This site on the osmotically inducible protein OsmC from Chloroflexota posed a mixed chemical problem. Its strands and loops set hydrophobic and aromatic side chains among charged ones, next to glycine-rich stretches that offered little except backbone. A binder had to cover the greasy parts while still giving the polar groups partners in place of water.

The target sequence: MSTSATVNGVDSAAIAALRTKLQNEPAAGDTLWRAEVTWRGGFLNEIRIRDLPPSYADEPKALGGSDTAPNPVEQLLGALGSCLAIGYTANASLRGIQIQELRVELEGHIDLPVFLGLREGHAGYTGIEVRVHLKAEAPQEVLEELHQHVLRTSPVGQTIEKAIPLHATLLSD

The starting design, a 71-residue minibinder: NPEYERLFRQARAVAKQIIRVSQKEAAVSRRAKRRGGATPEDRREIRRYLRELKRLERENVRLQAQTAAVA

The two are predicted to dock like this:
């Protein structure tokens, strides 16, 4: 079956070649990623990343938005979930493990009064719960090890879990 | 509040129109980049879409202010 050559629809040989290249040329692994967000009135914002079709952010009706696109805290959950899903797919494929089902459910709590300036405190998520539904052709102990590896190596997961510098400059002229 | 709901639906419709026009402008811009540069026709299309976006952005702002006033 041709799926064994590209397990899960992933070019595993390309991933393996990249790993080998970066072992030989570590500086090539220093990568920069960009996004540009343009206000489009109200809470509607346009997000442009490379030459891809744009995506958008808005707010729900209850928060004064037009409810036409996910809001930023929802998109953070989507970014985490998709980063984890890509991690499972890449790592399972490198190991020749066929995935039958993969779904990531995420939820978390935000203290809205802090965001609105009604109370001092932390404006972000106080915790994020993740439920991973994975059915794959491997023993459970292998899937558990895969799960832990994906958690340890998630760029978005580590960005959320660690304090990183955030520098913002206002350009108003 | 029926007036609030009506205004909300209008604002949402304008926001959806902004998205549609934004997608059209992005498609022209993306095509121009793949070609290695914008033609005069590409630039005219982009300017037309950007003017429409500015018009719709102002309308969106106006509707949001009206919605807030009747809340």
């Amino acid at each position: 079956m041709s799926t064994s050559a590209t397990v899960n629809g992933v070019d595993s040989a390309a991933i393996a070649a990249l790993r080998t290249k970066l072992q030989n040329e570590p500086a090539a692994g220093d990568t920069l990623w960009r996004a540009e967000v343009t206000w489009r009135g109200g809470f509607l914002n346009e997000i442009r990343i490379r030459d891809l079709p744009p995506s958008y952010a808005d707010e729900p009706k209850a928060l004064g938005g037009s409810d036409t696109a996910p809001n930023p805290v929802e998109q953070l959950l989507g970014a985490l979930g998709s980063c984890l899903a890509i991690g499972y797919t890449a790592n399972a494929s490198l190991r020749g493990i066929q995935i039958q089902e993969l779904r990531v459910e995420l939820e978390g709590h935000i203290d809205l009064p802090v965001f609105l300036g009604l109370r001092e405190g932390h404006a972000g998520y106080t915790g994020i719960e993740v439920r991973v539904h994975l059915k794959a052709e491997a023993p459970q102990e292998v899937l558990e090890e895969l799960h832990q590896h994906v958690l340890r190596t998630s760029p978005v997961g580590q960005t959320i879990e660690k304090a990183i510098p955030l520098h913002a400059t206002l350009l108003s002229d | 509040n029926p007036e609030y709901e009506r205004l909300f639906r209008q604002a949402r419709a304008v926001a959806k129109q902004i998205i549609r026009v934004s997608q059209k402008e992005a498609a022209v811009s993306r095509r121009a980049k793949r070609r290695g540069g914008a033609t005069p026709e590409d630039r005219r299309e982009i300017r037309r879409y950007l003017r429409e976006l500015k018009r719709l952005e102002r309308e969106n702002v106006r509707l949001q202010a009206q919605t807030a006033a009747v809340a």

The binder's first helix made most of the contacts, running from the target's K61 and S66, across L44 and Y56, to D51. Its second helix met the target's W39, R40 and G41. Each design below was compared with the baseline, meaning the best design up to that point, and every mutation was in the binder. All the structures and outcomes here were computed, and none was measured in an experiment.

## Design 1: A11→N and I19→Y

With A11→N and I19→Y, both in the first helix, the binder was predicted to bind much more weakly. A11 had only grazed the target's S66, while I19 had rested against its L44 and Y56. The variant could not be placed reliably on the target, so it had no contacts to compare. A large, polar-tipped ring may have fitted poorly where isoleucine sat, but the new asparagine could also have contributed.

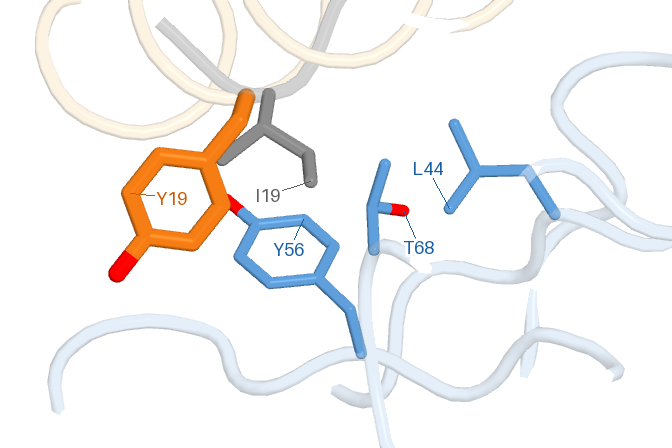
I19→Y beside the target's L44, Y56 and T68, with the old side chain in gray, the new one in orange and target residues in blue. Dashes in these pictures mark polar contacts in a single prediction; the discussion ignores those that don't recur across predictions.

## Design 2: F8→M and L53→F

Combining F8→M with L53→F gave a large predicted loss. In the first helix, F8 had laid its ring against the target's K61 and S66; in the second, L53 had just brushed the target's R40. Again no trustworthy pose emerged. Losing a flat, rigid ring and adding bulk at the edge of the interface were both plausible causes.

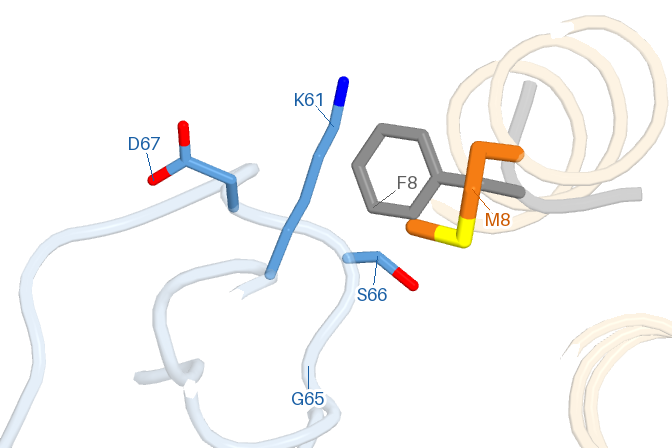
F8→M with the target's K61, G65, S66 and D67.

## Design 3: F8→W

F8→W alone made the modelled interaction stronger. The tryptophan kept the contacts with the target's K61 and S66 and added a hydrogen bond to the backbone of G65. Unlike phenylalanine, an indole ring carries an NH donor, so it can cover the hydrocarbon part of a lysine while also pairing with an exposed carbonyl. That combination probably explained the gain, and W8 became part of the baseline.

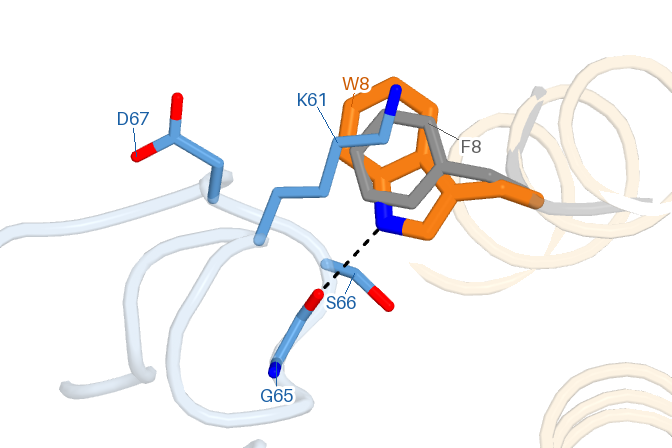
F8→W with the target's K61, G65, S66 and D67.

## Design 4: S22→N and K33→R

S22→N together with K33→R, both in the first helix, produced a large predicted loss. Like the serine, N22 hydrogen-bonded to the target's E46 and Y56, although its close packing shifted from Y56 to E46. R33 kept the salt bridge to the target's D51 but lacked the lysine's additional packing there. These modest differences did not explain so large a drop.

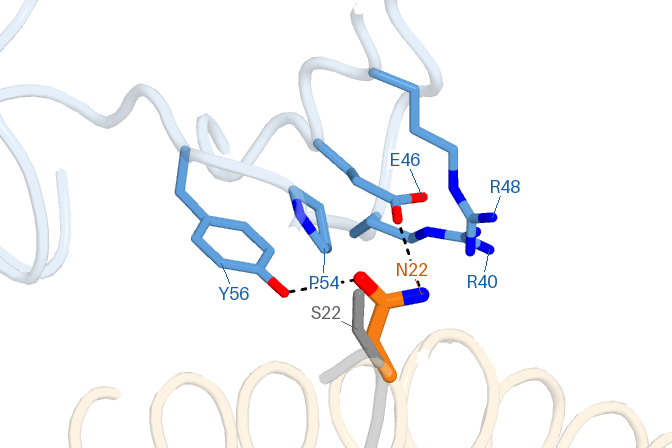
S22→N among the target's R40, E46, R48, P54 and Y56.

## Design 5: Q23→K and K33→A

The design carrying Q23→K and K33→A was predicted to bind about as tightly as the baseline, which stayed in place. K23 leaned on the target's Y56 as the glutamine had. A33 made no lasting contact, so the salt bridge to the target's D51 disappeared. That bridge may have been worth little, as is common for ion pairs exposed to water, unless the new lysine made up for it.

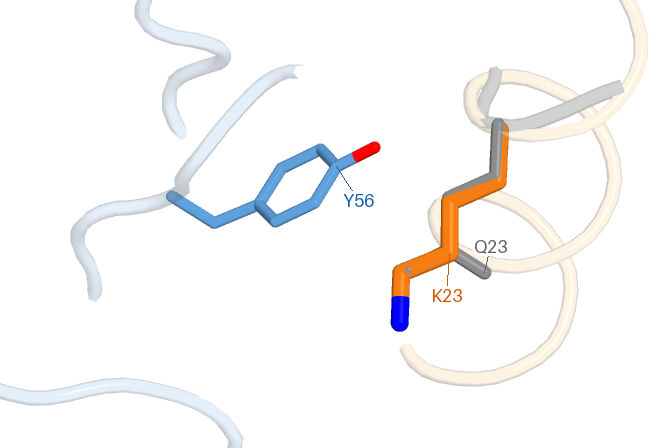
Q23→K next to the target's Y56.

## Design 6: S22→A and E57→P

The modelled interaction got much weaker with S22→A and E57→P. Lacking a hydroxyl, A22 lost the hydrogen bonds to the target's E46 and Y56 and only skimmed the surface. In the second helix, P57 still touched the target's R40 but could not replace the glutamate's salt bridge, and the binder's R30 also came away from the target's D51. Proline tends to disrupt helices, so the cost could have come from the binder's shape as well as from the missing polar contacts.

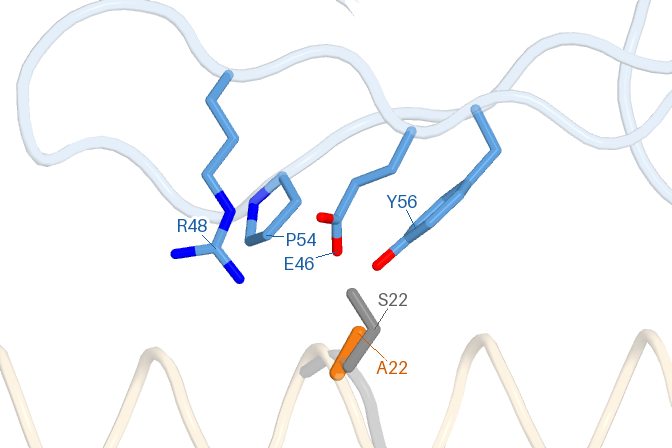
S22→A with the target's E46, R48, P54 and Y56.

## Design 7: R12→S

R12→S, a single mutation in the first helix, led to a predicted loss. The arginine had hydrogen-bonded to the backbone of the target's S66 and D67, whereas serine reached only S66. A new contact between the binder's K16 and the target's T68 did not compensate. This loop seemed to suit a long side chain able to donate hydrogen bonds to neighbouring backbone groups.

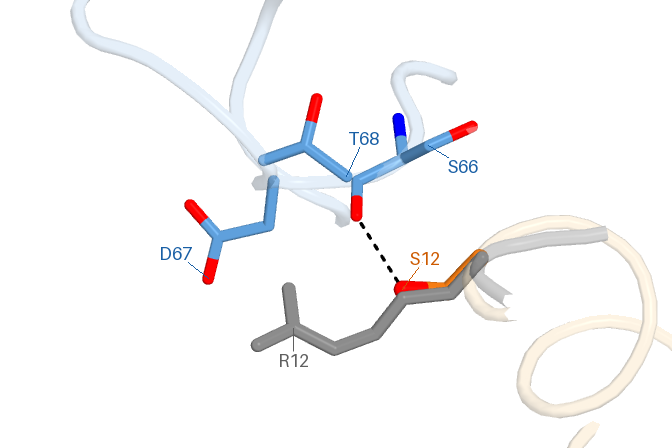
R12→S beside the target's S66, D67 and T68.

## Design 8: A26→V and V61→I

With A26→V in the first helix and V61→I in the second, the binder was predicted to bind more weakly. V26 still met the target's P54, and I61 touched G41 as well as W39. The binder's N60 also gained a hydrogen bond to the backbone of the target's R40. However, its S22 and Q23 both lost their packing against the target's Y56, suggesting that extra bulk at one or both positions had eased the first helix off that ring.

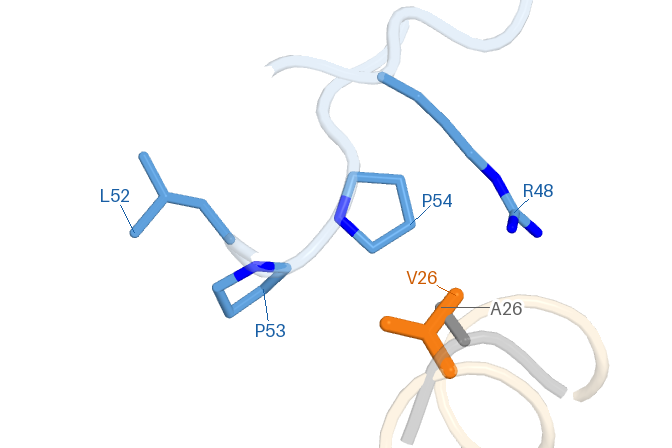
A26→V with the target's R48, L52, P53 and P54.

## Design 9: I18→W and K33→R

I18→W paired with K33→R brought a predicted gain. In the first helix, I18 had covered the target's R40 and L44, and the broader tryptophan extended that coverage to E46 and Y56. R33 maintained the salt bridge to the target's D51. Elsewhere, the binder's K16 met the target's T68 and its N60 bonded to the R40 backbone, while its R30 lost contact with D51 and P53.

The wider aromatic footprint was the likelier source of the gain, since an indole suits both hydrophobic neighbours and the flat end of an arginine, but neither mutation was tested alone. Both were carried into the baseline.

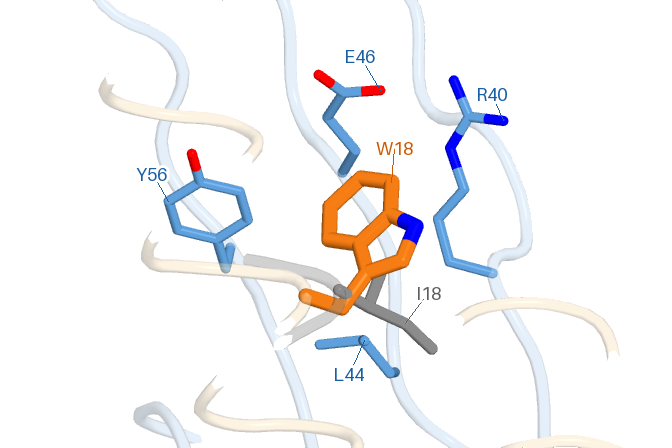
I18→W with the target's R40, L44, E46 and Y56.

## Design 10: V61→K and Q64→L

A large predicted loss followed V61→K and Q64→L in the second helix. V61 had sat against the target's W39, while Q64 had touched G42 and hydrogen-bonded to S66. The variant had no dependable pose. It put a charge at a hydrophobic contact and a hydrocarbon at a polar one, and either mismatch might have been enough.

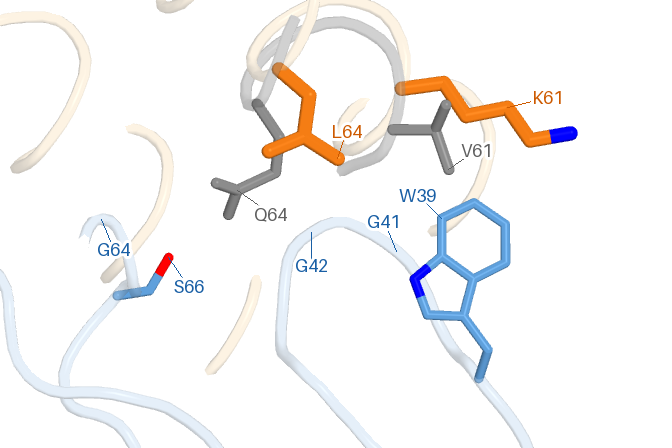
Q64→L and V61→K, laid onto the earlier design's pose, with the target's W39, G41, G42, G64 and S66.

## Design 11: W8→M and I19→M

Introducing W8→M and I19→M made the modelled interaction much weaker, and left the binder's placement uncertain. Methionine could supply neither the ring that W8 laid against the target's K61 nor its hydrogen bond to G65. At position 19, a flexible chain replaced the branched one that had met the target's L44 and Y56. Hydrophobicity alone was apparently insufficient at one or both positions.

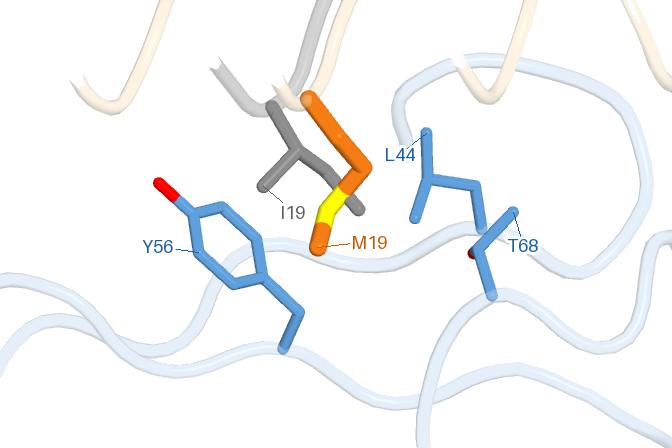
I19→M with the target's L44, Y56 and T68.

## Design 12: E5→L and Q23→R

The first-helix pair E5→L and Q23→R was predicted to bind far more weakly. L5 gave up the glutamate's salt bridge to the target's K61 and hardly reached that residue. R23 stayed against the target's Y56, and the binder's R30 regained contact with P53. Because a positive charge at position 23 had been tolerated in design 5, the lost bridge was the stronger suspect, though arginine's bulkier tip could also have mattered.

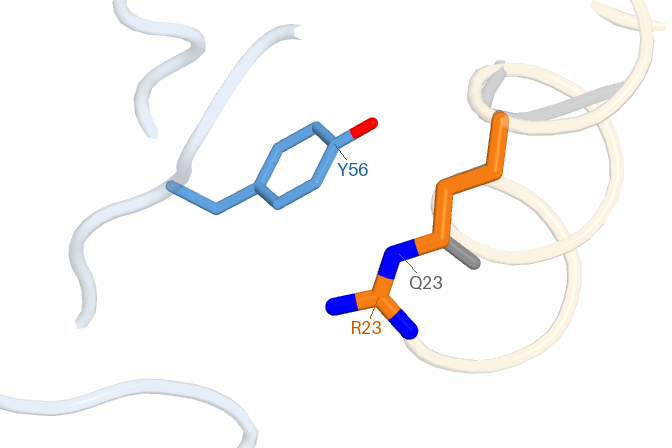
Q23→R next to the target's Y56.

## Design 13: S22→N and A26→S

With S22→N and A26→S, the binder was predicted to bind more tightly, and both mutations joined the baseline. N22 preserved the hydrogen bonds to the target's E46 and Y56, though not the packing on the ring, and S26 remained against P54. The additions came from neighbours: the binder's Q23 hydrogen-bonded to the backbone of the target's P54, and its R30 settled against D51 and L52. The first helix may have seated itself better along this loop.

N22 and R33 had also been together in design 4, a large predicted loss. This time W18 and S26 accompanied them, so their value evidently depended on the surrounding residues.

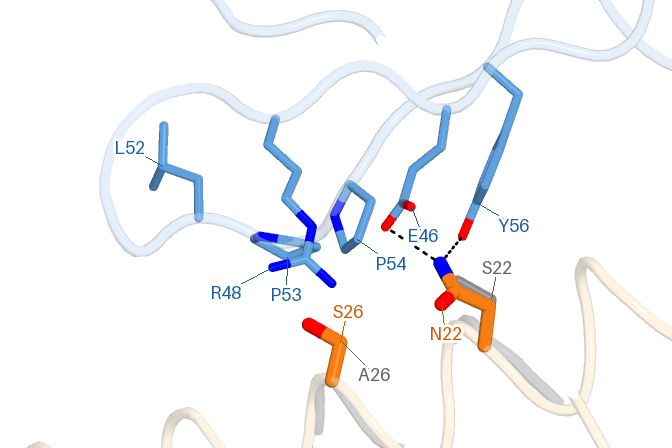
S22→N and A26→S with the target's E46, R48, L52, P53, P54 and Y56.

## Design 14: R30→Y and E57→R

R30→Y combined with E57→R resulted in a large predicted loss. Y30 kept contact with the target's D51 but not L52 or P53. R57 touched the target's W39 and R40 and bonded to the R40 backbone, yet it replaced a salt bridge with like charges side by side. The binder's W18, N60 and V61 lost their respective contacts with the target's E46, G41 and W39, despite a new hydrogen bond from S26 to the target's R48. Repulsion may have displaced the second helix, although the tyrosine could have shared the blame.

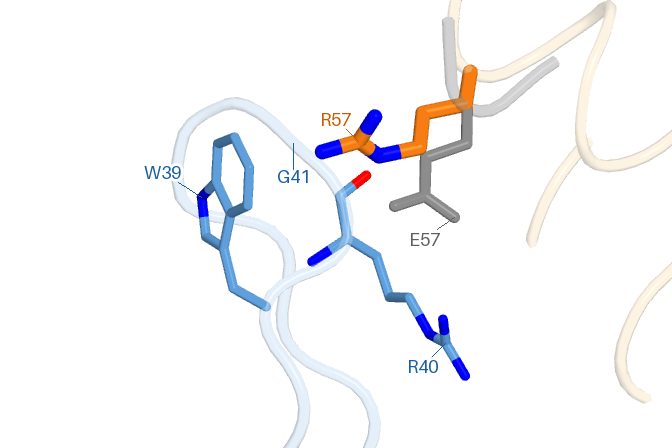
E57→R with the target's W39, R40 and G41.

## Design 15: K16→L and N60→Q

The modelled interaction weakened sharply with K16→L and N60→Q. L16 touched the target's T68 much as the lysine had. N60 had hydrogen-bonded to the backbone of the target's R40 and G41, but the longer glutamine merely lay against G41 and bonded to S66 instead. The binder's R12 also lost its packing against S66, and its Q23 lost the bond to the target's P54. Asparagine's shorter reach probably suited that backbone better, though the two mutations were not separated.

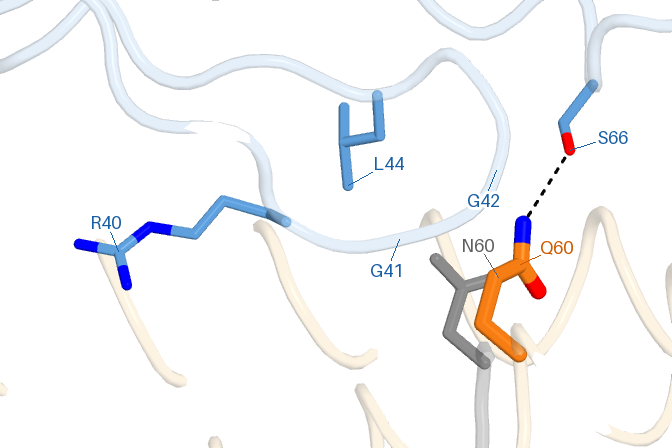
N60→Q with the target's R40, G41, G42, L44 and S66.

## Design 16: I19→F

I19→F by itself caused a large predicted loss, with no reliable pose. Tyrosine and methionine here had accompanied the same result, but this design isolated the position. The surface formed by the target's L44 and Y56 seemed to need the compact, branched shape of isoleucine, which neither a ring nor a flexible chain reproduced.

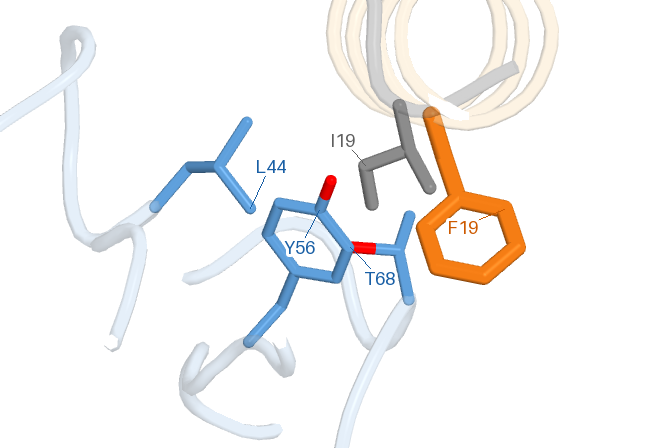
I19→F with the target's L44, Y56 and T68.

## Design 17: R12→Q and S26→M

After R12→Q and S26→M, the binder was predicted to bind much more weakly. Q12 held on to the target's S66 but, like serine earlier, missed the D67 backbone. M26 reached the target's R48 as well as P54, while the binder's Q23 lost its bond to P54 and its packing against Y56, and its K16 left T68. As with valine in design 8, a bulkier residue at 26 may have propped the helix away, adding to the likely cost of removing arginine.

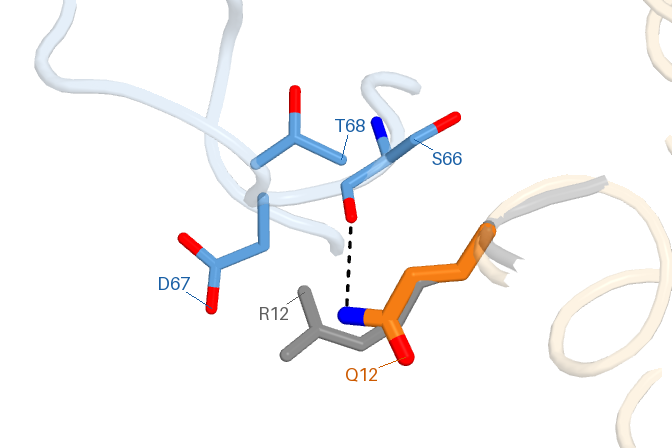
R12→Q with the target's S66, D67 and T68.

## What this target wanted from a binder

The best design overall was design 13, carrying F8→W, I18→W, S22→N, A26→S and K33→R. It was predicted to bind much more tightly than the starting design, and its interface was modelled with confidence.

Its sequence: NPEYERLWRQARAVAKQWIRVNQKESAVSRRARRRGGATPEDRREIRRYLRELKRLERENVRLQAQTAAVA

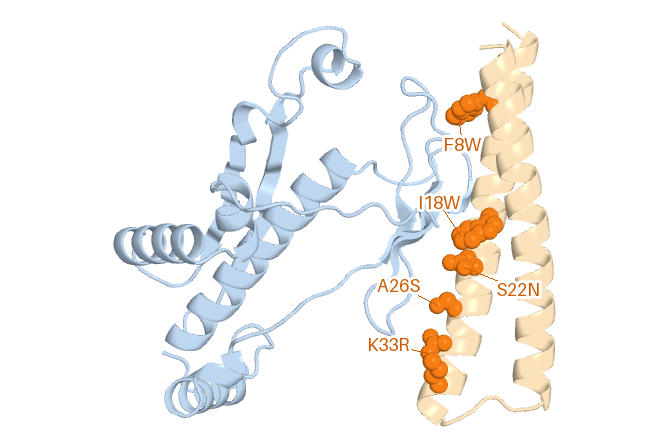
The final complex, with the target in pale blue, the binder in pale orange and the side chains that differ from the start as orange spheres.

The clearest preferences in the predictions came from single mutations. They favored tryptophan at binder position 8 to span the target's K61 and G65, arginine at 12 for the S66 and D67 backbone, and isoleucine at 19 against L44 and Y56.

Paired mutations gave less certain support for tryptophan at 18 over the target's R40, L44, E46 and Y56, a small hydrogen-bonding residue at 22 for E46 and Y56, and a small one at 26 beside P54. Asparagine at 22 was favored only alongside the binder's W18 and S26. The predictions also leaned toward keeping the binder's E5 and E57 opposite the target's K61 and R40, its R30 along the D51 loop, and N60, V61 and Q64 in its second helix. The salt bridge from position 33 looked more dispensable.

The predictions argued against rings or methionine at 19, methionine at 8, shorter side chains at 12, bulk at 26, and proline or a positive charge at 57. Overall, they favored added bulk where it extended coverage without displacing the neighbouring contacts.